Nanobody design against a TlpA-like disulfide reductase

The target was a TlpA-like disulfide reductase from Betaproteobacteria.

Target sequence: MALTLPDLEGKTQALSQWRGKVLVANFWATWCPPCKEEMPEFSRISDKYASNGVQFIGISIDSAEKVAAFQKDVGVSYPLLISGLETLDLSTDLGNRAKALPFTVILRSDGSVQQVKLGKFATPDLEKALQSALRRD

Starting nanobody, numbered sequentially along the chain: QVQLAETGGGLVQPGGARTLSCAASESVSSFHLNGWYRQAPGKPRELVAEIEKNGDTYYGDSLKGRFTISRDNAANTVNLQMNNLAPEDTALYYCNAWLLEDDPVYLYWGQGTQVTVSS

Predicted starting complex, target first:
Amino acid sequence: MALTLPDLEGKTQALSQWRGKVLVANFWATWCPPCKEEMPEFSRISDKYASNGVQFIGISIDSAEKVAAFQKDVGVSYPLLISGLETLDLSTDLGNRAKALPFTVILRSDGSVQQVKLGKFATPDLEKALQSALRRD
Amino acid sequence: QVQLAETGGGLVQPGGARTLSCAASESVSSFHLNGWYRQAPGKPRELVAEIEKNGDTYYGDSLKGRFTISRDNAANTVNLQMNNLAPEDTALYYCNAWLLEDDPVYLYWGQGTQVTVSS
């Protein structure tokens, strides 16, 4: 996937920089309660699996200012990237036909889809999916 | 299933004003975010205005000071007041809403209302 998005400092980040890792891409918004409820756990799990070659990213449909305020309050350990509704449209190709939030995609190191999840991703299910993705590498 | 219906479109003279209304099949207090978007022929869709549940508002960069988004709980509408309209404001205007749900949060769109500003 050749997607590029700005981070909180406005620097363009290419998703291809994480090629070769299991990638967890999470679509979310600062006003979305279930999105915010899962993000502290996502941060903890991100830290837990970083040395195993797992990378988390958050893709927000909100403005950089709103996301920066969230980050000061919560402080997740993984990169937060800024988009608009157009990037959420891309998630429909991955199964998010309802264009609902939160929506999480786990990509294997070869770029293939391990799993998608609409709604909150419970920790036991997320860790199971990550362990499965790592074994198939 | 949330249904959204826009009204208030039509032909407007340059410099004129118009209020668009977005009626919802659910209470407008049930939404996390309401927005107005527009799309002119051959142009990408663009944000006009958003209003959050707490009342905070946000506007597209080129639209500051001319457009105002608000909720009317008694009428159960989300309204867009447009002032000082110009031909470049000609577009299909449509509202959206993110419904207050437990998990996940869903996005709904209206069908749109045409605003045409004479040249």

All structures and binding effects described here were predicted by computation, and none was measured.

The first step, Y58F, was predicted to be equivalent to the parent sequence, meaning the best design at that point. In the binder's CDR2, Y58 had rested against target K66, whereas F58 lay against target S63. The hydroxyl appeared dispensable, but removing it brought no gain, so the mutation was not kept.

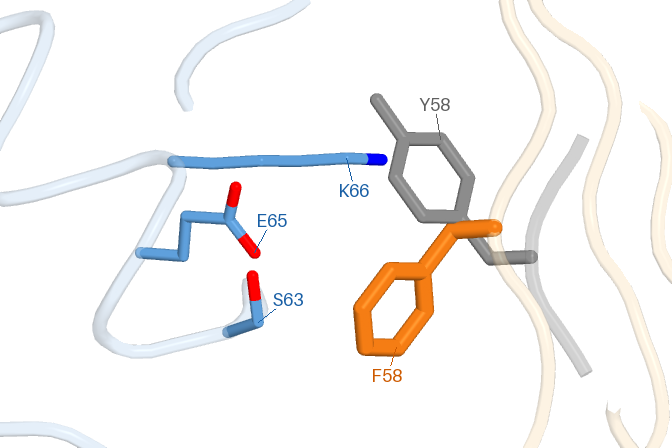
Y58F beside target S63, E65 and K66, with the old side chain in gray, the new one in orange and target residues in blue. Each close-up shows one of several predicted models, with close polar atoms joined by dashes; the discussion ignores those that don't recur across predictions.

The second step paired W98D with L107V, both in CDR3, and was classed as sharply lowering predicted affinity. Binder W98 had spanned a hydrophobic patch of target W31, I61, L88 and L101, while binder L107 only grazed target L85, A98 and K99. The variant could not be placed reliably on the target and was dropped. A small charged residue on that patch was the likely problem, although the two mutations were not separated.

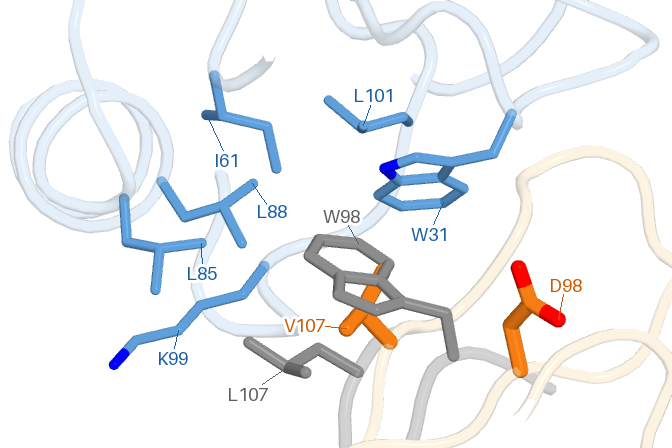
W98D and L107V with target W31, I61, L85, L88, K99 and L101.

In the third step, L107W pushed predicted binding downward. The tryptophan reached target L85 and L88, but binder W98 lost target I61 and L88, and binder H32 lost target P33. New contacts from binder L100 and P104 evidently did not compensate. The added ring probably competed with W98 for the same surface, and L107 stayed.

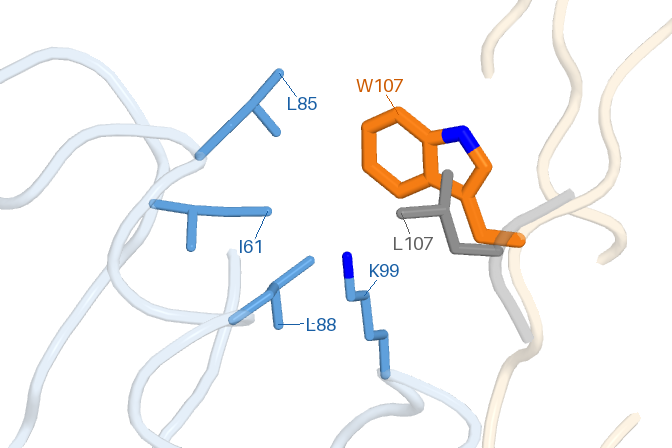
L107W with target I61, L85, L88 and K99.

The fourth step examined E52G together with Y106F, and modelled binding was diminished. Glycine in CDR2 removed the salt bridge from binder E52 to target K66. In CDR3, F106 sat against target A98 and A100 just as the tyrosine had, and binder L100 picked up target P33. The lost charge pair was the more plausible cause, but neither mutation was tried alone. Both were discarded.

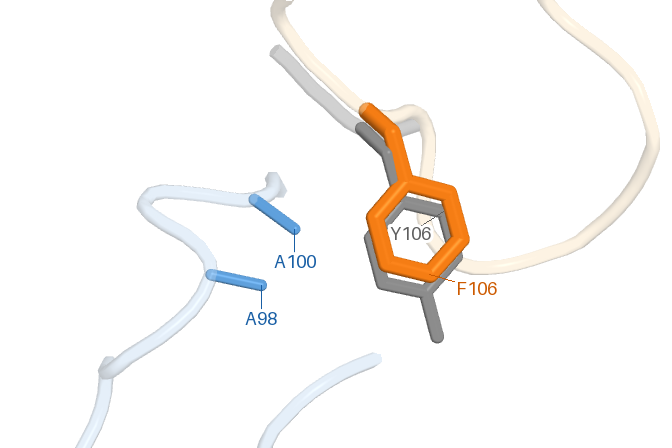
Y106F with target A98 and A100.

The fifth step's variant, W98M with L107V, was predicted to bind far less avidly than the parent sequence. Again no trustworthy bound arrangement emerged, and it was dropped. Methionine is hydrophobic but lacks the broad, rigid face of tryptophan, so hydrophobicity alone may not have been enough at binder position 98. Because L107V was present here too, its share of the loss remained unknown.

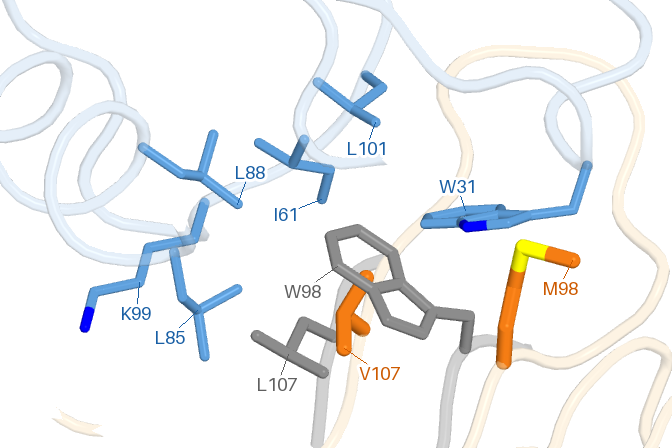
W98M and L107V with target W31, I61, L85, L88, K99 and L101.

With H32F in place for the sixth step, predicted binding was weaker than for the parent sequence. In CDR1, binder H32 had touched both W31 and P33 of the target, while phenylalanine held only P33. The smaller, polar histidine ring seemed to fit this spot better, and it was retained.

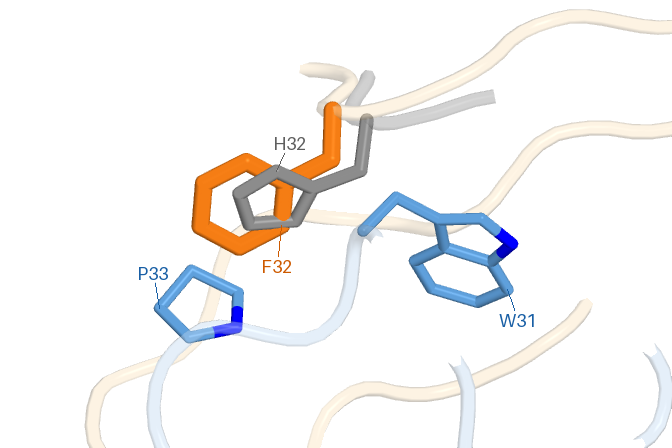
H32F with target W31 and P33.

The seventh step, V105F, came out far worse than the parent sequence in the prediction. In CDR3, binder V105 had nestled against target W31 and P34 and formed a main-chain hydrogen bond with target L101. Phenylalanine kept these and added target C32 and P33, but binder H32 lost target W31 and binder D103 lost target P34. The ring was probably too bulky for the site and displaced its neighbors, so valine stayed.

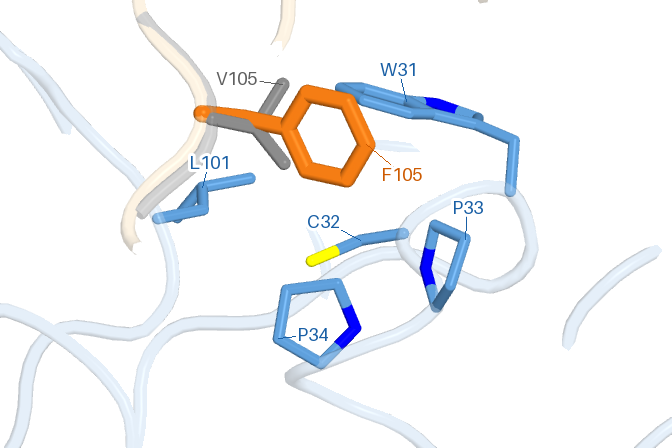
V105F with target W31, C32, P33, P34 and L101.

The eighth step, L33V, was classed as preserving predicted affinity. Both side chains met target W31 from CDR1, which suggested that a shorter aliphatic residue could do the same job. The parent sequence was left unchanged.

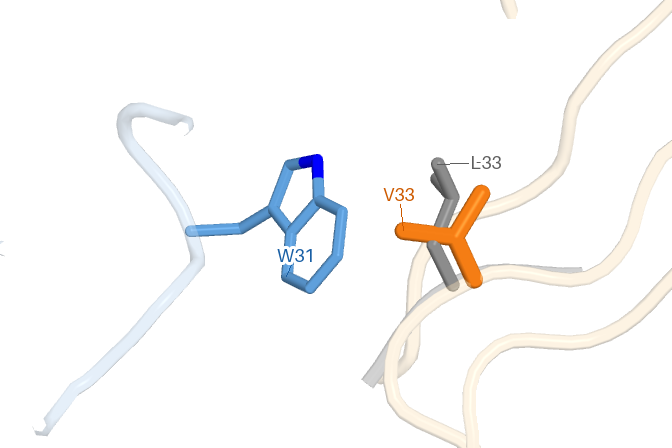
L33V with target W31.

In the ninth step, D103N moved predicted binding upward, and the variant became the parent sequence. Like the aspartate, this CDR3 asparagine lay against target G119 and K120 and hydrogen-bonded to the K120 backbone. It gave up target P34, which binder L100 now touched, while binder V105 gained target C32 and binder P104 lost target A100. The aspartate had shown no salt bridge to K120, so a neutral amide may have preserved the useful bond while being cheaper to remove from water.

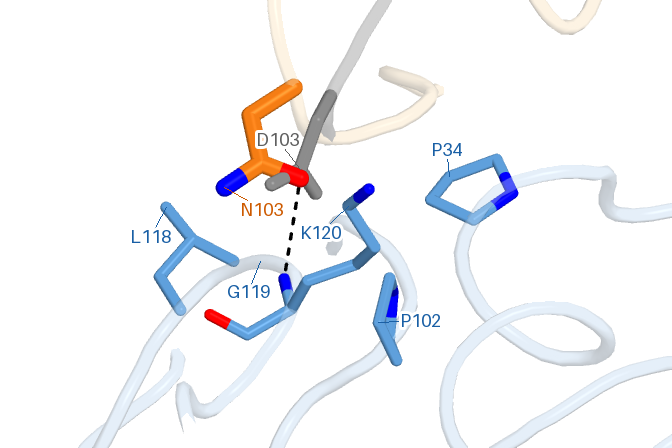
D103N with target P34, P102, L118, G119 and K120.

The tenth step examined P104F, which reduced modelled binding and was not kept. In CDR3, the proline had leaned on L118 in a target strand, whereas phenylalanine contacted target G119. Binder N103 lost both G119 and its hydrogen bond to the target K120 backbone. The large ring may have intruded on its neighbor's space while giving up a hydrophobic contact of its own.

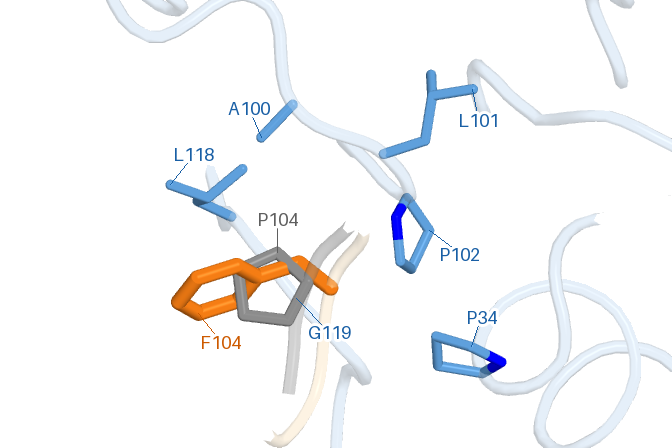
P104F with target P34, A100, L101, P102, L118 and G119.

The eleventh step's variant, H32D with V105A, was expected to bind less avidly than the parent sequence. Binder D32 kept target W31 but lost P33. Binder A105 kept target W31 and the main-chain bond to L101 but lost C32. Binder P104 regained target A100. Both smaller side chains covered less of the target's W31 to P33 stretch, so either could have contributed, and neither was carried forward.

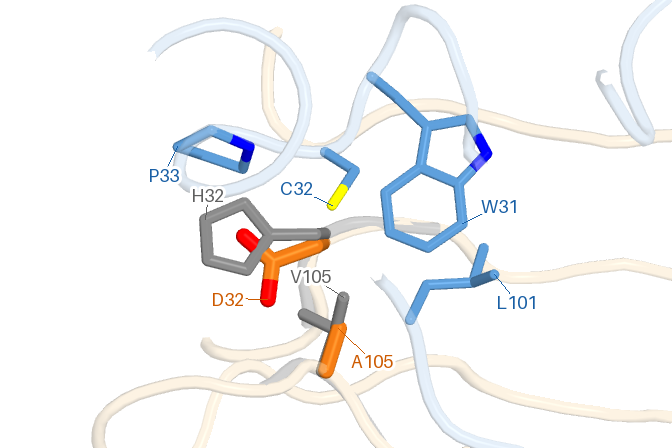
V105A and H32D with target W31, C32, P33 and L101.

With W98R in place for the twelfth step, predicted binding was far weaker, and the mutation was rejected. Binder W98 had been touching target W31, I61, L88, A100 and L101, of which arginine retained only W31. Binder H32 also lost target W31 and P33, and the salt bridge from binder E52 to target K66 broke, while binder R45 and L100 found new contacts. This single mutation suggested that W98 helped to seat the whole interface and that a flexible, charged chain could not replace it.

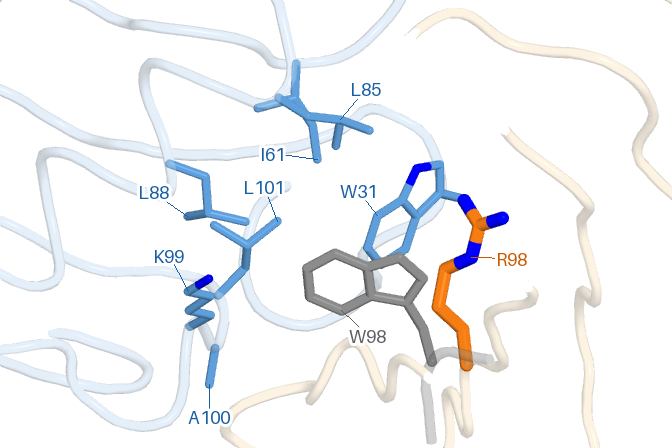
W98R with target W31, I61, L85, L88, K99, A100 and L101.

The thirteenth step, P104T, was computed to be about level with the parent sequence and was not adopted. Threonine held target L118 as proline had, although binder N103 again lost target G119 and its bond to the K120 backbone. Those losses alone were therefore unlikely to explain the P104F result. The bulk of phenylalanine, or its departure from L118, was a better candidate.

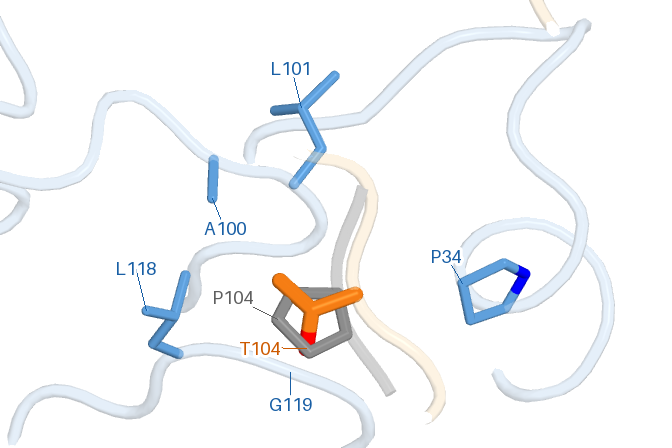
P104T with target P34, A100, L101, L118 and G119.

The fourteenth step, L100Y, was classed as lowering predicted affinity. In CDR3, leucine had touched target P34, and tyrosine extended to P33 as well. Binder V105 lost target C32, while binder P104 gained target A100. The contacts gave no clear explanation, though crowding near the target's two prolines was possible. Leucine stayed.

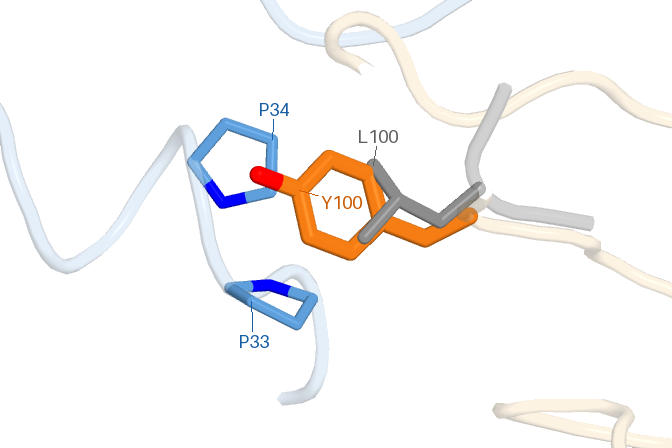
L100Y with target P33 and P34.

In the fifteenth step, W98Y sent predicted binding downward and was set aside. Tyrosine kept target W31 but lost I61, L88, A100 and L101. The penalty was milder than with arginine, suggesting that an aromatic ring was a partial substitute, but that covering the patch took the wider indole of tryptophan.

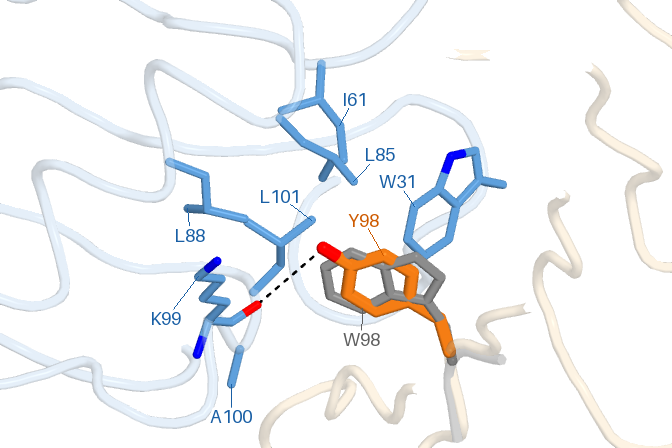
W98Y with target W31, I61, L85, L88, K99, A100 and L101.

The sixteenth step examined D102G with P104A, both in CDR3. Modelled binding was enhanced, and both were kept. Binder position 102 made no lasting contact before or after, and A104 exchanged the proline's contact with target L118 for glancing ones with target P34, A100, L101, P102, L118 and G119. Binder N103 now bonded to the target K120 backbone through its own main chain, replacing the earlier hydrogen bond, and binder Y58 left target K66. A more flexible loop may have allowed this pairing, or shedding a negative charge may have helped. Neither mutation could be credited alone.

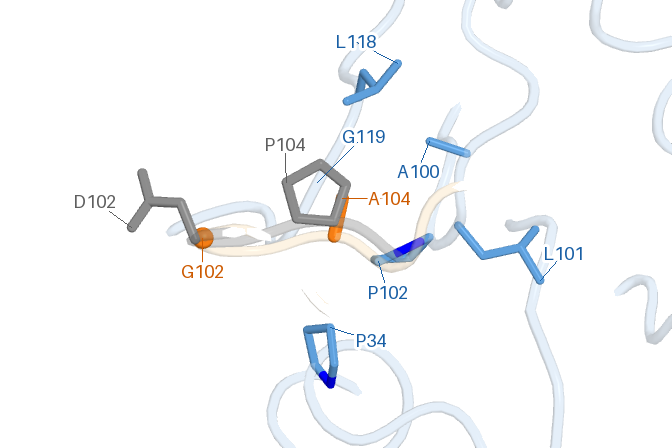
P104A and D102G with target P34, A100, L101, P102, L118 and G119.

The best design overall carried D102G, D103N and P104A. It was predicted to bind far better than the starting nanobody, and its interface was modelled with confidence.

Final sequence: QVQLAETGGGLVQPGGARTLSCAASESVSSFHLNGWYRQAPGKPRELVAEIEKNGDTYYGDSLKGRFTISRDNAANTVNLQMNNLAPEDTALYYCNAWLLEGNAVYLYWGQGTQVTVSS

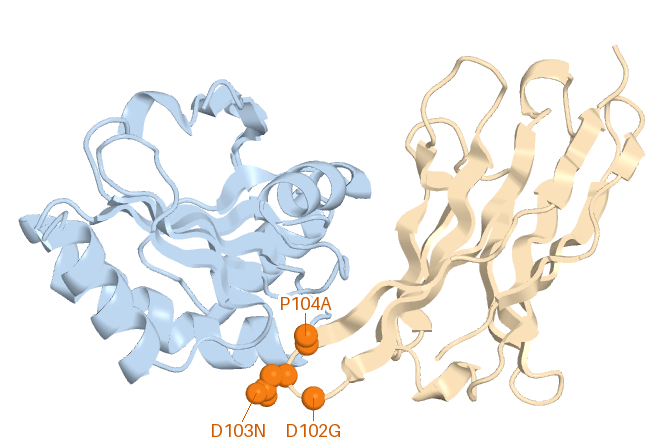
The whole final complex, with the target in pale blue, the binder in pale orange and side chains that differ from the start as orange spheres.

Taken together, the predictions favored a tryptophan at binder position 98, covering target W31, I61, L88 and L101. Around the target's W31 to P34 stretch they favored moderately sized binder residues: histidine at 32, leucine or valine at 33, leucine at 100 and valine at 105. They also favored a neutral CDR3 tip, with asparagine at 103 and the small pair G102 and A104. In the best design, binder N103, V105 and L107 made main-chain hydrogen bonds to target K120, L101 and K99, respectively.

At the edges, the predictions were consistent with keeping binder E52 opposite target K66, and either tyrosine or phenylalanine served at binder position 58. Binder Y106 lay against target A98, A100 and L118, but was never changed alone. Framework residues Y37 and W109 covered target L85, and binder E50 sat near the like-charged target D62; none of these was varied.

The predictions disfavored replacing binder W98, and disfavored new aromatic rings at binder positions 32, 100, 104, 105 and 107. Several of those rings added contacts of their own while neighboring residues lost theirs, so a close fit appeared to matter more on this target than added bulk.